Side-chain chemistry of a helical minibinder on an Actinomycetota PC4-like domain

The target was the C-terminal domain-containing protein of the transcriptional coactivator p15 (PC4) family from Actinomycetota, a family best known for binding single-stranded DNA. The site posed a mixed chemical problem. Strands offered an apolar, partly aromatic surface, but basic side chains surrounded it, a loop rich in glycine and proline bordered it, and helices added a further greasy patch. A binder therefore had to bury nonpolar surface without stranding polar groups or crowding positive charge against positive charge.

Target sequence: MATKTARSKAIATPWGGAHAVEQLTLPQRAGEKRFATLVQLLETDKGERMVRFAYTTDGVSRRGPVTLKRRDLERLRAALAEHPGLAEALLGGGA

Starting binder, 91 residues: NEFERMLEDALEMARLAFAAGGPYNIFIASLAHVFWVKRARENGYSEREVARIARRFRRLARKYASPRDLRLYRELVRILARAYLGGDEEQ

Co-folded model of the target and the binder:
């Protein structure tokens, strides 16, 4: 297991290069097909943070990710605040 | 072109997400729908072509998602589209 100080490889984004400072893999199934969702916290050299969603098969990230910058995340939080049932379902805030 | 190839891969991700189901997968598919529509507009696609991209995501949802997940997807897309496609100019 790599140490916490080991940097991930640079990841190209529409806004330039960034590095994963944290990531997780969420195993998924679609019938018999297994895949995984990769969720990454990315950070640029200037400290700008982004969240990237991609899917993987056999550990290989596929093209077509969705990347949310800080303002996109702020708008998401605001939108979910108006919809507490959805927020709970997505974030697990009470059951 | 590269945009179209990435879009096809995003549609495949959405297909898998709709088929797998559950709030996280539907959220991811809904994000993909909204952000790829946004990206298409940024890349100069006409409103007709943007509408066609949106229809491709909706068709996948109708084909692969459960009725419950389909309702969730429609609700999420409405909310997310307001946040990212129609609400950018709030005062």
């Amino acid at each position: 297991m790599a140490t916490k100080t080991a940097r991930s490889k640079a990841i190209a984004t529409p806004w330039g290069g960034a590095h994963a400072v944290e990531q997780l893999t969420l195993p998924q199934r679609a019938g018999e097909k297994r895949f995984a969702t990769l969720v990454q916290l990315l950070e640029t050299d200037k400290g700008e943070r982004m969240v990237r969603f991609a899917y993987t098969t056999d550990g290989v990230s596929r093209r077509g990710p969705v990347t949310l910058k800080r303002r996109d995340l702020e708008r998401l939080r605001a939108a979910l605040a108006e919809h507490p049932g959805l927020a709970e379902a997505l974030l697990g805030g009470g059951a | 072109n590269e945009f179209e190839r990435m879009l096809e891969d995003a549609l495949e991700m959405a297909r898998l997400a709709f088929a797998a189901g559950g709030p996280y997968n539907i959220f991811i598919a809904s994000l993909a729908h909204v952000f790829w529509v946004k990206r298409a507009r940024e890349n100069g696609y006409s409103e007709r072509e943007v509408a066609r991209i949106a229809r491709r995501f909706r068709r996948l949802a109708r084909k692969y998602a459960s009725p419950r997940d389909l309702r969730l997807y429609r609700e999420l897309v409405r909310i997310l589209a307001r946040a990212y496609l129609g609400g950018d100019e709030e005062q």

In the starting model, binder helix 1 laid Met13, Leu16 and Ala20 over target Phe35, Ala54 and Tyr55, while Asp9 met the loop at target Arg63. Helix 2 set Phe27, Ile28, Leu31 and Phe35 against apolar target residues, and helix 4 reached target His83 and Leu86.

All structures and outcomes here were computed, not measured: shifts in binding reflect how a structure prediction model scored the interface of each variant. Each variant was built on the reference, the best design so far, which was replaced only when a variant was predicted to bind better.

1. The first variant, N25T+F35L, altered two helix 2 positions and was predicted to bind worse than the reference. Binder Asn25 had hydrogen-bonded to target Gln28, which Thr25 only grazed. Binder Phe35 had covered target Val66, Leu68 and Asp72, whereas Leu35 kept only Leu68. New contacts from Met6, Ala10 and Met13 to the proline-containing loops did not compensate. The smaller, non-aromatic Leu35 probably covered less surface, though the pair leaves the two effects unseparated.

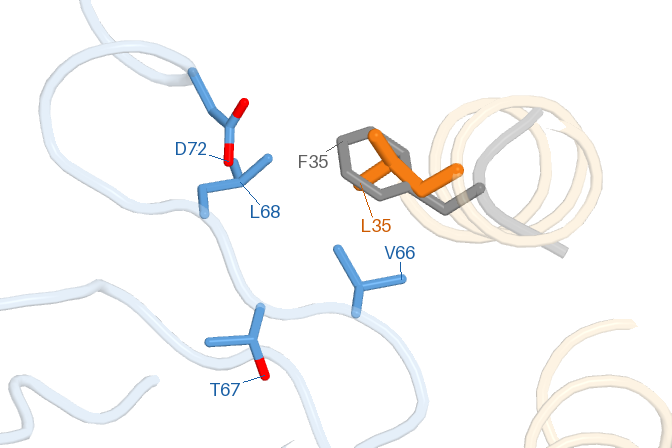
Close-up of F35L, with the old side chain gray, the new one orange and target Val66, Thr67, Leu68 and Asp72 blue. Each close-up shows one of several predicted models, with close polar atoms joined by dashes; the text follows the consensus of the predictions, so the two can differ.

2. F27Y, a single change in the middle of helix 2, was predicted to destabilize the complex. Binder Phe27 had rested on target Leu76 and Leu90, and Tyr27 still did. Binder Glu2 even gained a salt bridge with target Arg63. Since the apolar contacts survived, the likeliest cost was the added hydroxyl, a polar group placed among leucines.

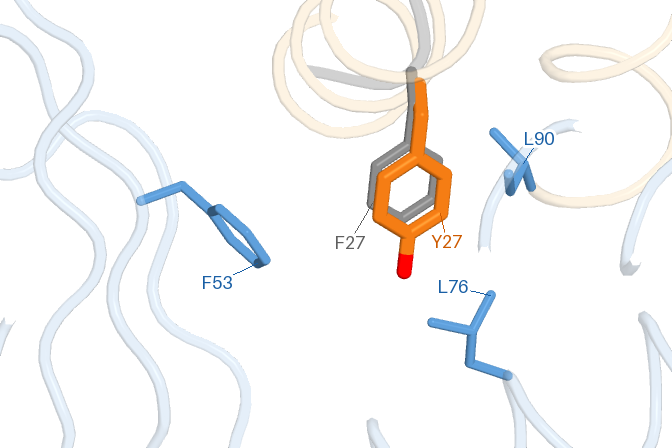
Close-up of F27Y beside target Phe53, Leu76 and Leu90.

3. The next variant joined P23D, at the start of helix 2, to L76A on helix 4, and its predicted binding was worse. Binder Pro23 had touched target Ala89 and Leu90; Asp23 kept Ala89 alone. Ala76 still met target Leu86, as Leu76 had, but with a smaller side chain. A charged group beside apolar residues and a loss of nonpolar bulk are both plausible causes, and the pair cannot tell them apart.

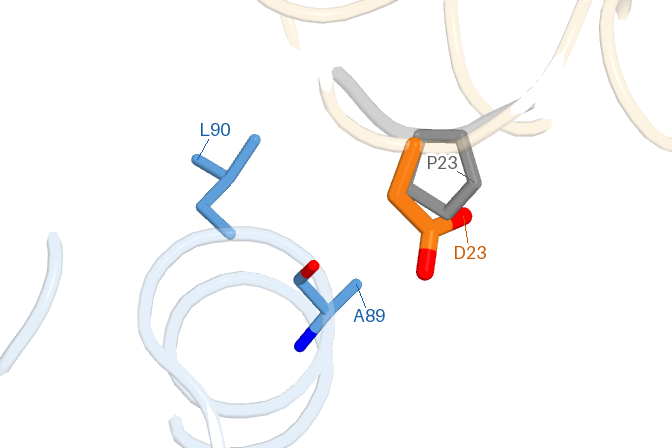
Close-up of P23D beside target Ala89 and Leu90.

4. D9E lengthened an acidic side chain on helix 1 and left predicted binding about unchanged. Asp9 had hydrogen-bonded to the backbone of target Arg63 and lain against that residue, while Glu9 made only slight contact with target Tyr55 and Arg63. Elsewhere, binder Met13 reached target Pro65, and Trp36 exchanged its contact with target Gly64 for a hydrogen bond to the backbone of Pro65. These gains may have offset the loss at position 9.

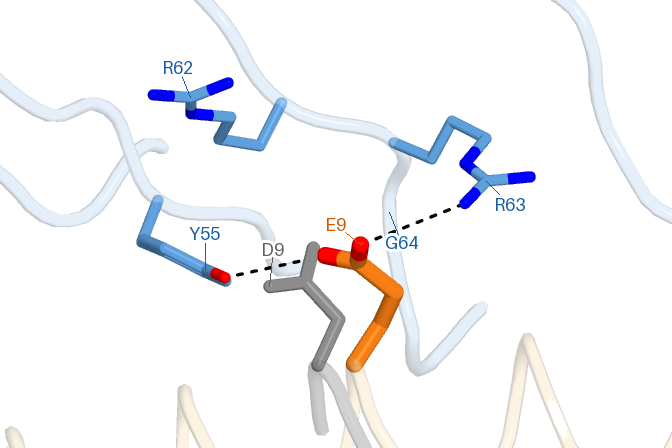
Close-up of D9E near target Tyr55, Arg62, Arg63 and Gly64.

5. With E75A+G87E, both on helix 4, the complex was predicted to be about as stable as the reference. Binder Glu75 had only brushed target His83 and Leu86, and Ala75 lost even that. Position 87 had no lasting target contact before or after the change. The flat result fits two positions that contributed little to the interface.

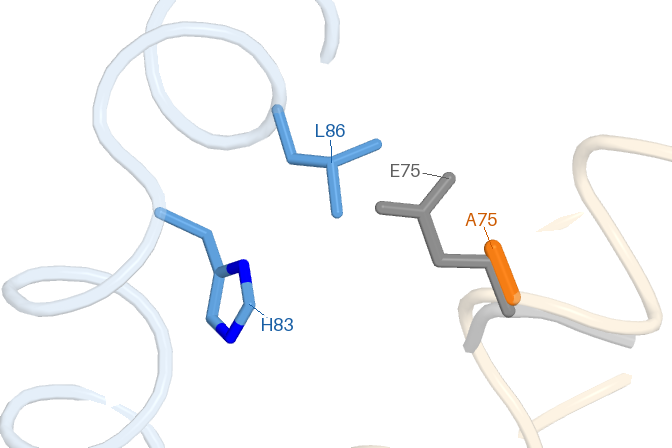
Close-up of E75A near target His83 and Leu86.

6. R5Y+M13K changed two helix 1 positions, and the variant was predicted to bind worse. Arg5 had sat near target Arg63, a pairing of like charges, and Tyr5 made no steady contact. Met13 had covered target Ala54 and Tyr55; Lys13 moved to target Gly64 and Pro65. Binder Leu16 also lost target Phe35 and Tyr55. A charged lysine is probably a poor substitute for methionine on this apolar surface, although R5Y may have contributed.

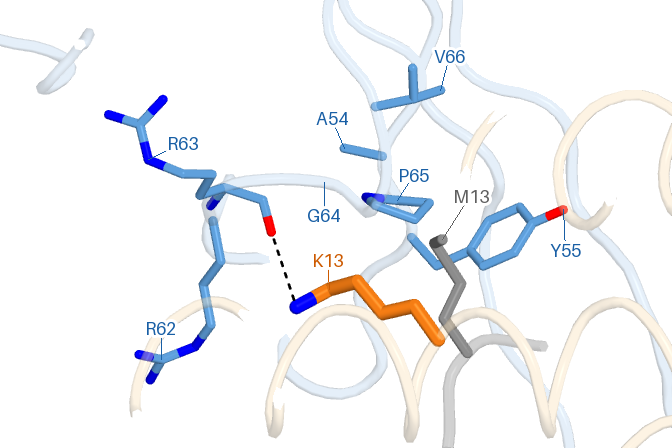
Close-up of M13K near target Ala54, Tyr55, Arg62, Arg63, Gly64, Pro65 and Val66.

7. N25Q+I79Y paired a change on helix 2 with one on helix 4 and was predicted to destabilize the complex severely. In the reference, Asn25 hydrogen-bonded to target Gln28 and Ile79 rested on target His83. The model did not place this variant's interface reliably, so its new contacts cannot be read and neither change can be singled out.

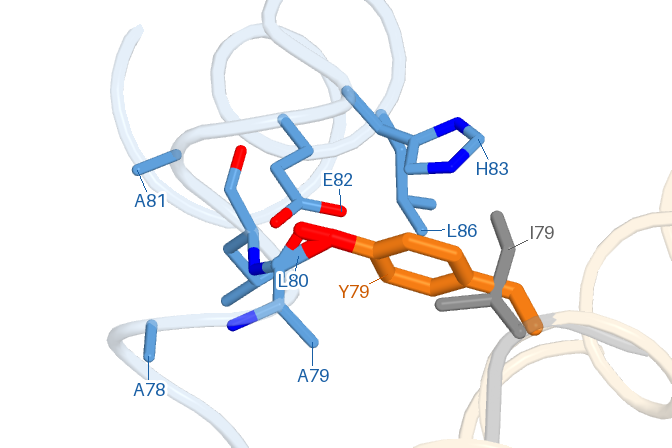
Close-up of I79Y near target Ala78, Ala79, Leu80, Ala81, Glu82, His83 and Leu86.

8. W36Y+A81S, at the end of helix 2 and on helix 4, was predicted to bind better, and both changes entered the reference. Trp36 had lain against target Gly64. The side chain of Tyr36 instead hydrogen-bonded to the backbone of target Pro65 and rested on that residue, which Met13 now touched as well. Position 81 made no steady contact in either form. A smaller aromatic ring carrying a hydroxyl may suit this loop, but A81S was not tested separately.

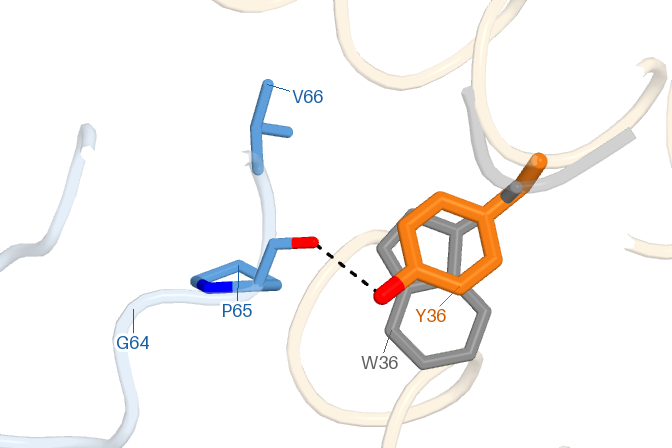
Close-up of W36Y beside target Gly64, Pro65 and Val66.

9. Y24F+L31A, both on helix 2, was predicted to bind worse than the new reference. Phe24 held target Leu26, which Tyr24 had touched, and added Val39 and Phe53. Leu31, however, had covered target Phe53 and Leu68, whereas Ala31 barely met Val66. The loss of apolar bulk at position 31 is a reasonable explanation, without clearing Y24F of blame.

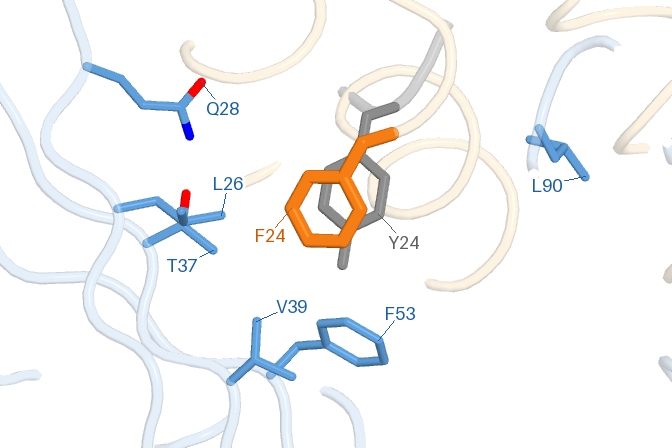
Close-up of Y24F near target Leu26, Gln28, Thr37, Val39, Phe53 and Leu90.

10. I28V trimmed one branched side chain on helix 2, and no real difference in binding was predicted. Both Ile28 and Val28 lay against target Phe53. The two are similar in shape and equally nonpolar, which probably explains why the exchange was tolerated.

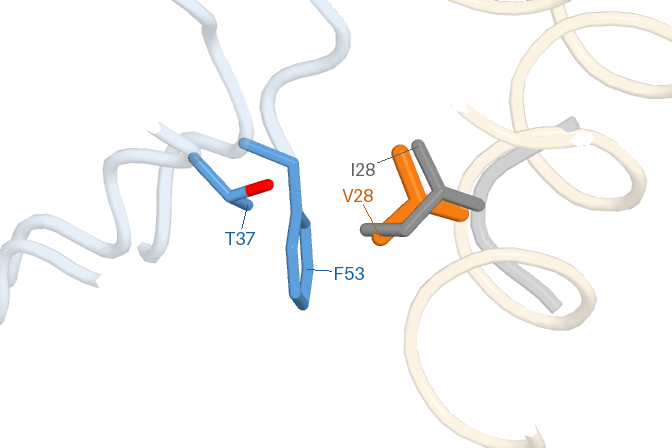
Close-up of I28V beside target Thr37 and Phe53.

11. I28F+A83W enlarged one side chain on helix 2 and another on helix 4; the complex was predicted to be less stable. Phe28 kept target Phe53 and added Thr37, while Trp83 pressed on target Arg75 and Ala79, which Ala83 had only skimmed. Yet Met13 lost target Pro65, Ala19 lost Ala30, and binder Phe35 exchanged target Leu68 for Thr67. The added bulk may have disturbed neighboring contacts, but its source remains unresolved.

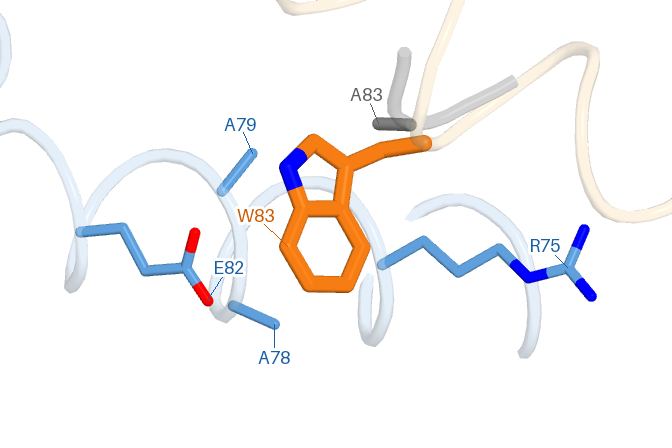
Close-up of A83W near target Arg75, Ala78, Ala79 and Glu82.

12. R5E+I79W, on helices 1 and 4, was predicted to bind worse. Arg5 had no steady contact in this reference, and Glu5 formed a salt bridge with target Arg63. Trp79 remained against target His83, as Ile79 had been. Meanwhile, Met13 and Tyr36 stopped resting on target Pro65, and Ala19 left Ala30. One favorable charge pair evidently did not outweigh the variant's other costs, which the contacts only partly reveal.

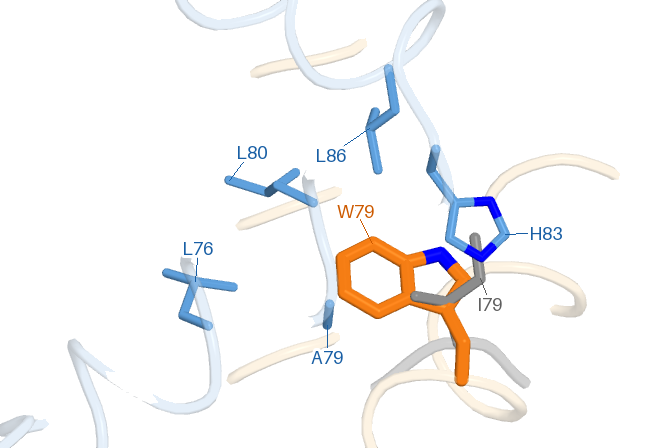
Close-up of I79W near target Leu76, Ala79, Leu80, His83 and Leu86.

13. L16T+A20F altered two neighboring contact positions on helix 1, with worse binding predicted. Leu16 had spanned target Lys33, Phe35 and Tyr55; Thr16 retained only Phe35. Phe20 kept target Phe35 and added Ala30, which Ala19 lost. Threonine's smaller, more polar side chain probably suited this apolar spot less well, though A20F could also have carried a cost.

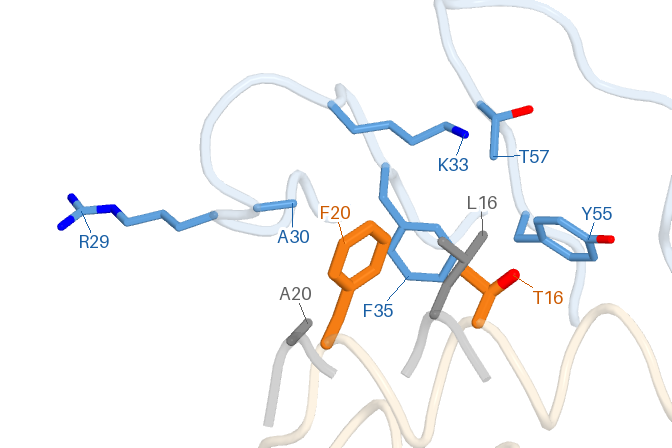
Close-up of A20F and L16T near target Arg29, Ala30, Lys33, Phe35, Tyr55 and Thr57.

14. L16F+Y36F, on helices 1 and 2, was likewise predicted to destabilize the complex. Phe16 kept all the target contacts of Leu16 and added Ala30 and Thr57. Phe36 still lay on target Pro65 but lost the hydrogen bond to its backbone, as expected for a ring without a hydroxyl. That loss may have mattered, but the enlarged side chain at position 16 is an equally open suspect.

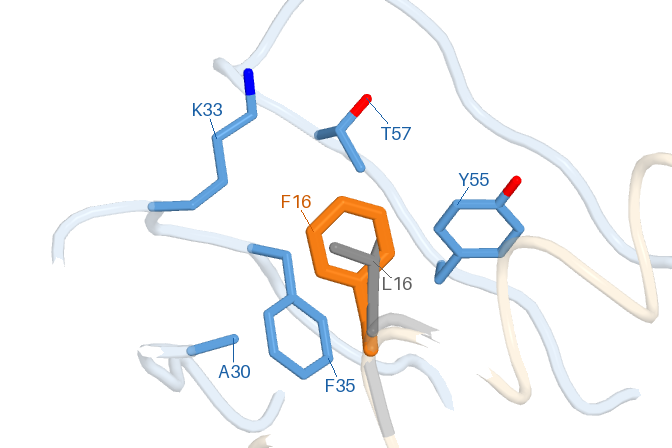
Close-up of L16F near target Ala30, Lys33, Phe35, Tyr55 and Thr57.

15. E12D+L80N, on helices 1 and 4, was predicted to bind far worse. Glu12 had rested on target Tyr55; Asp12 instead formed a salt bridge with target Arg62, and Glu2 formed another with Arg63. Position 80 only skimmed target Leu76 in both forms. Leu16 lost Tyr55, Met13 lost Pro65, and Tyr36 lost its hydrogen bond. The new charge pairs did not compensate, and the contacts do not fully explain so large a drop.

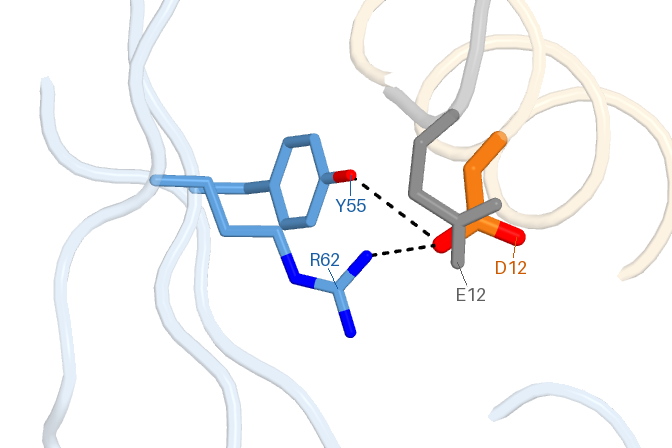
Close-up of E12D near target Tyr55 and Arg62.

16. P23F+N25R changed two positions near the start of helix 2 and was predicted to bind worse. Phe23 lay firmly on target Leu86, Ala89 and Leu90, where Pro23 had made slight contact. Arg25 kept the hydrogen bond to target Gln28 and also rested on it. Tyr24 gained Leu90, and the only contact lost was that of Ala19 with Ala30. The contacts therefore do not explain the poorer prediction.

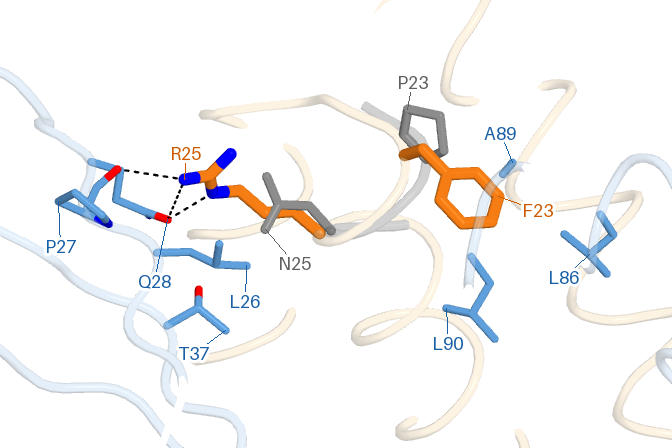
Close-up of P23F and N25R near target Leu26, Pro27, Gln28, Thr37, Leu86, Ala89 and Leu90.

17. A17N+A83V, on helices 1 and 4, was predicted to stabilize the complex, and both changes joined the reference. Asn17 settled against target Phe35, which Ala17 had barely met. Val83 rested on target Arg75, to which its backbone also hydrogen-bonded. These gains came despite lost contacts from Met13 and Tyr36 to Pro65 and from Tyr84 to Arg75. Valine's moderate extra apolar bulk may have helped, but the pair shares the credit.

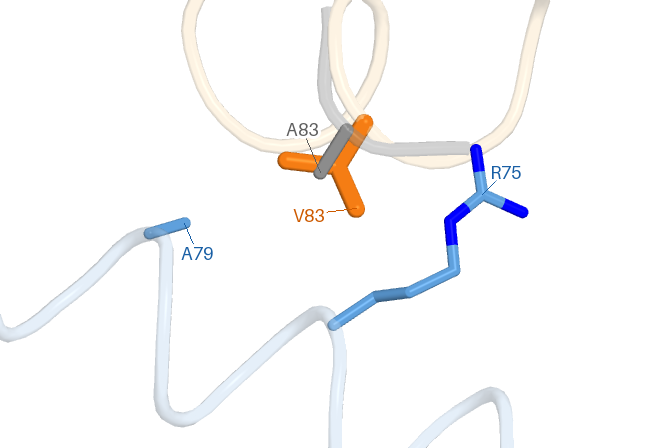
Close-up of A83V beside target Arg75 and Ala79.

18. L16Y, tested alone on helix 1, was predicted to bind worse. Tyr16 kept target Lys33 and Phe35, gained Ala30 and Thr57, and lost Tyr55. Ala10, Met13 and Tyr36 all gained contact with target Pro65. Because contacts increased overall, their number cannot explain the result; the larger, more polar side chain may simply fit less well than leucine.

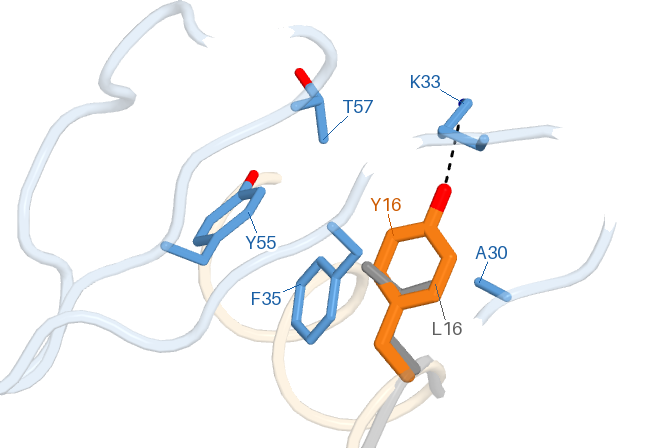
Close-up of L16Y near target Ala30, Lys33, Phe35, Tyr55 and Thr57.

19. Y24L, a single change near the start of helix 2, was predicted to bind better and was carried into the reference. Tyr24 had hydrogen-bonded through its side chain to the backbone of target Leu90 and rested on that residue. Leu24 gave up the hydrogen bond and only skimmed target Leu26 and Leu90. The gain belongs to this change, but the visible contacts do not explain it.

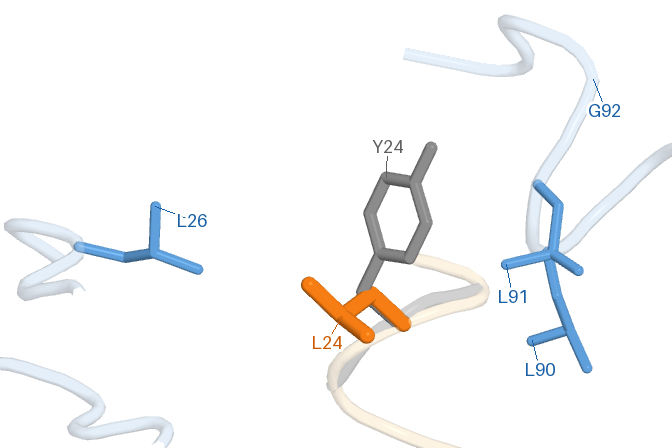
Close-up of Y24L near target Leu26, Leu90, Leu91 and Gly92.

The overall best design was this Y24L variant, which combined W36Y, A81S, A17N, A83V and Y24L and was predicted to bind far better than the starting design.

Final binder: NEFERMLEDALEMARLNFAAGGPLNIFIASLAHVFYVKRARENGYSEREVARIARRFRRLARKYASPRDLRLYRELVRILSRVYLGGDEEQ

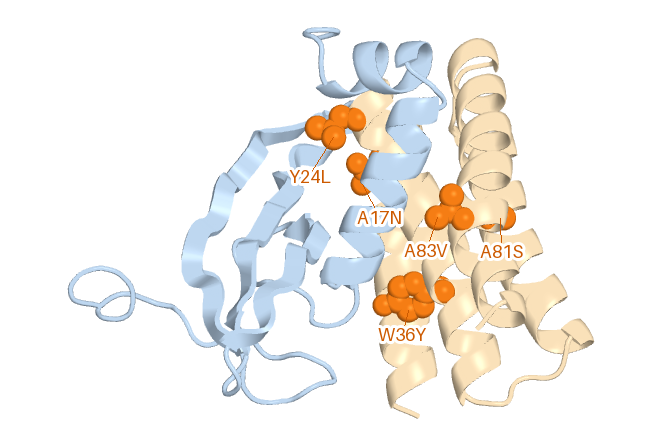
The whole final complex, with the target pale blue, the binder pale orange and the side chains that differ from the start shown as orange spheres.

Taken together, the predictions favor an apolar core with a few well-placed polar contacts. On helix 1, leucine was preferred at position 16, against target Lys33, Phe35 and Tyr55: tyrosine alone was worse, and threonine and phenylalanine each appeared in worse pairs. Met13 belongs to the same greasy surface, where lysine is best avoided, with the caution that it was tested beside R5Y.

On helix 2, position 27 called for phenylalanine without a hydroxyl against target Leu76 and Leu90. Position 28 accepted isoleucine or valine against Phe53. Large nonpolar side chains at 31 and 35 remain the safer choice, since their smaller replacements occurred only in losing pairs. Leucine was favored over tyrosine at 24, for reasons the contacts left open. Asn25 is worth keeping for its hydrogen bond to target Gln28, though no replacement was isolated and arginine preserved that bond in a losing pair. Tyrosine at 36 offered both a ring and a hydroxyl to the Pro65 loop, and its support likewise comes from paired changes.

On helix 4, valine at 83 appeared in a winning pair and tryptophan in a losing one, which tentatively favors moderate bulk beside target Arg75. Ile79 against His83 is best retained, as both aromatic replacements came in losing pairs.

The target's basic rim invites acidic partners, yet new salt bridges from positions 5 and 12 accompanied worse predictions. The predictions thus favor protecting the apolar core first, and avoiding polar or oversized side chains there, before adding charge at the edge.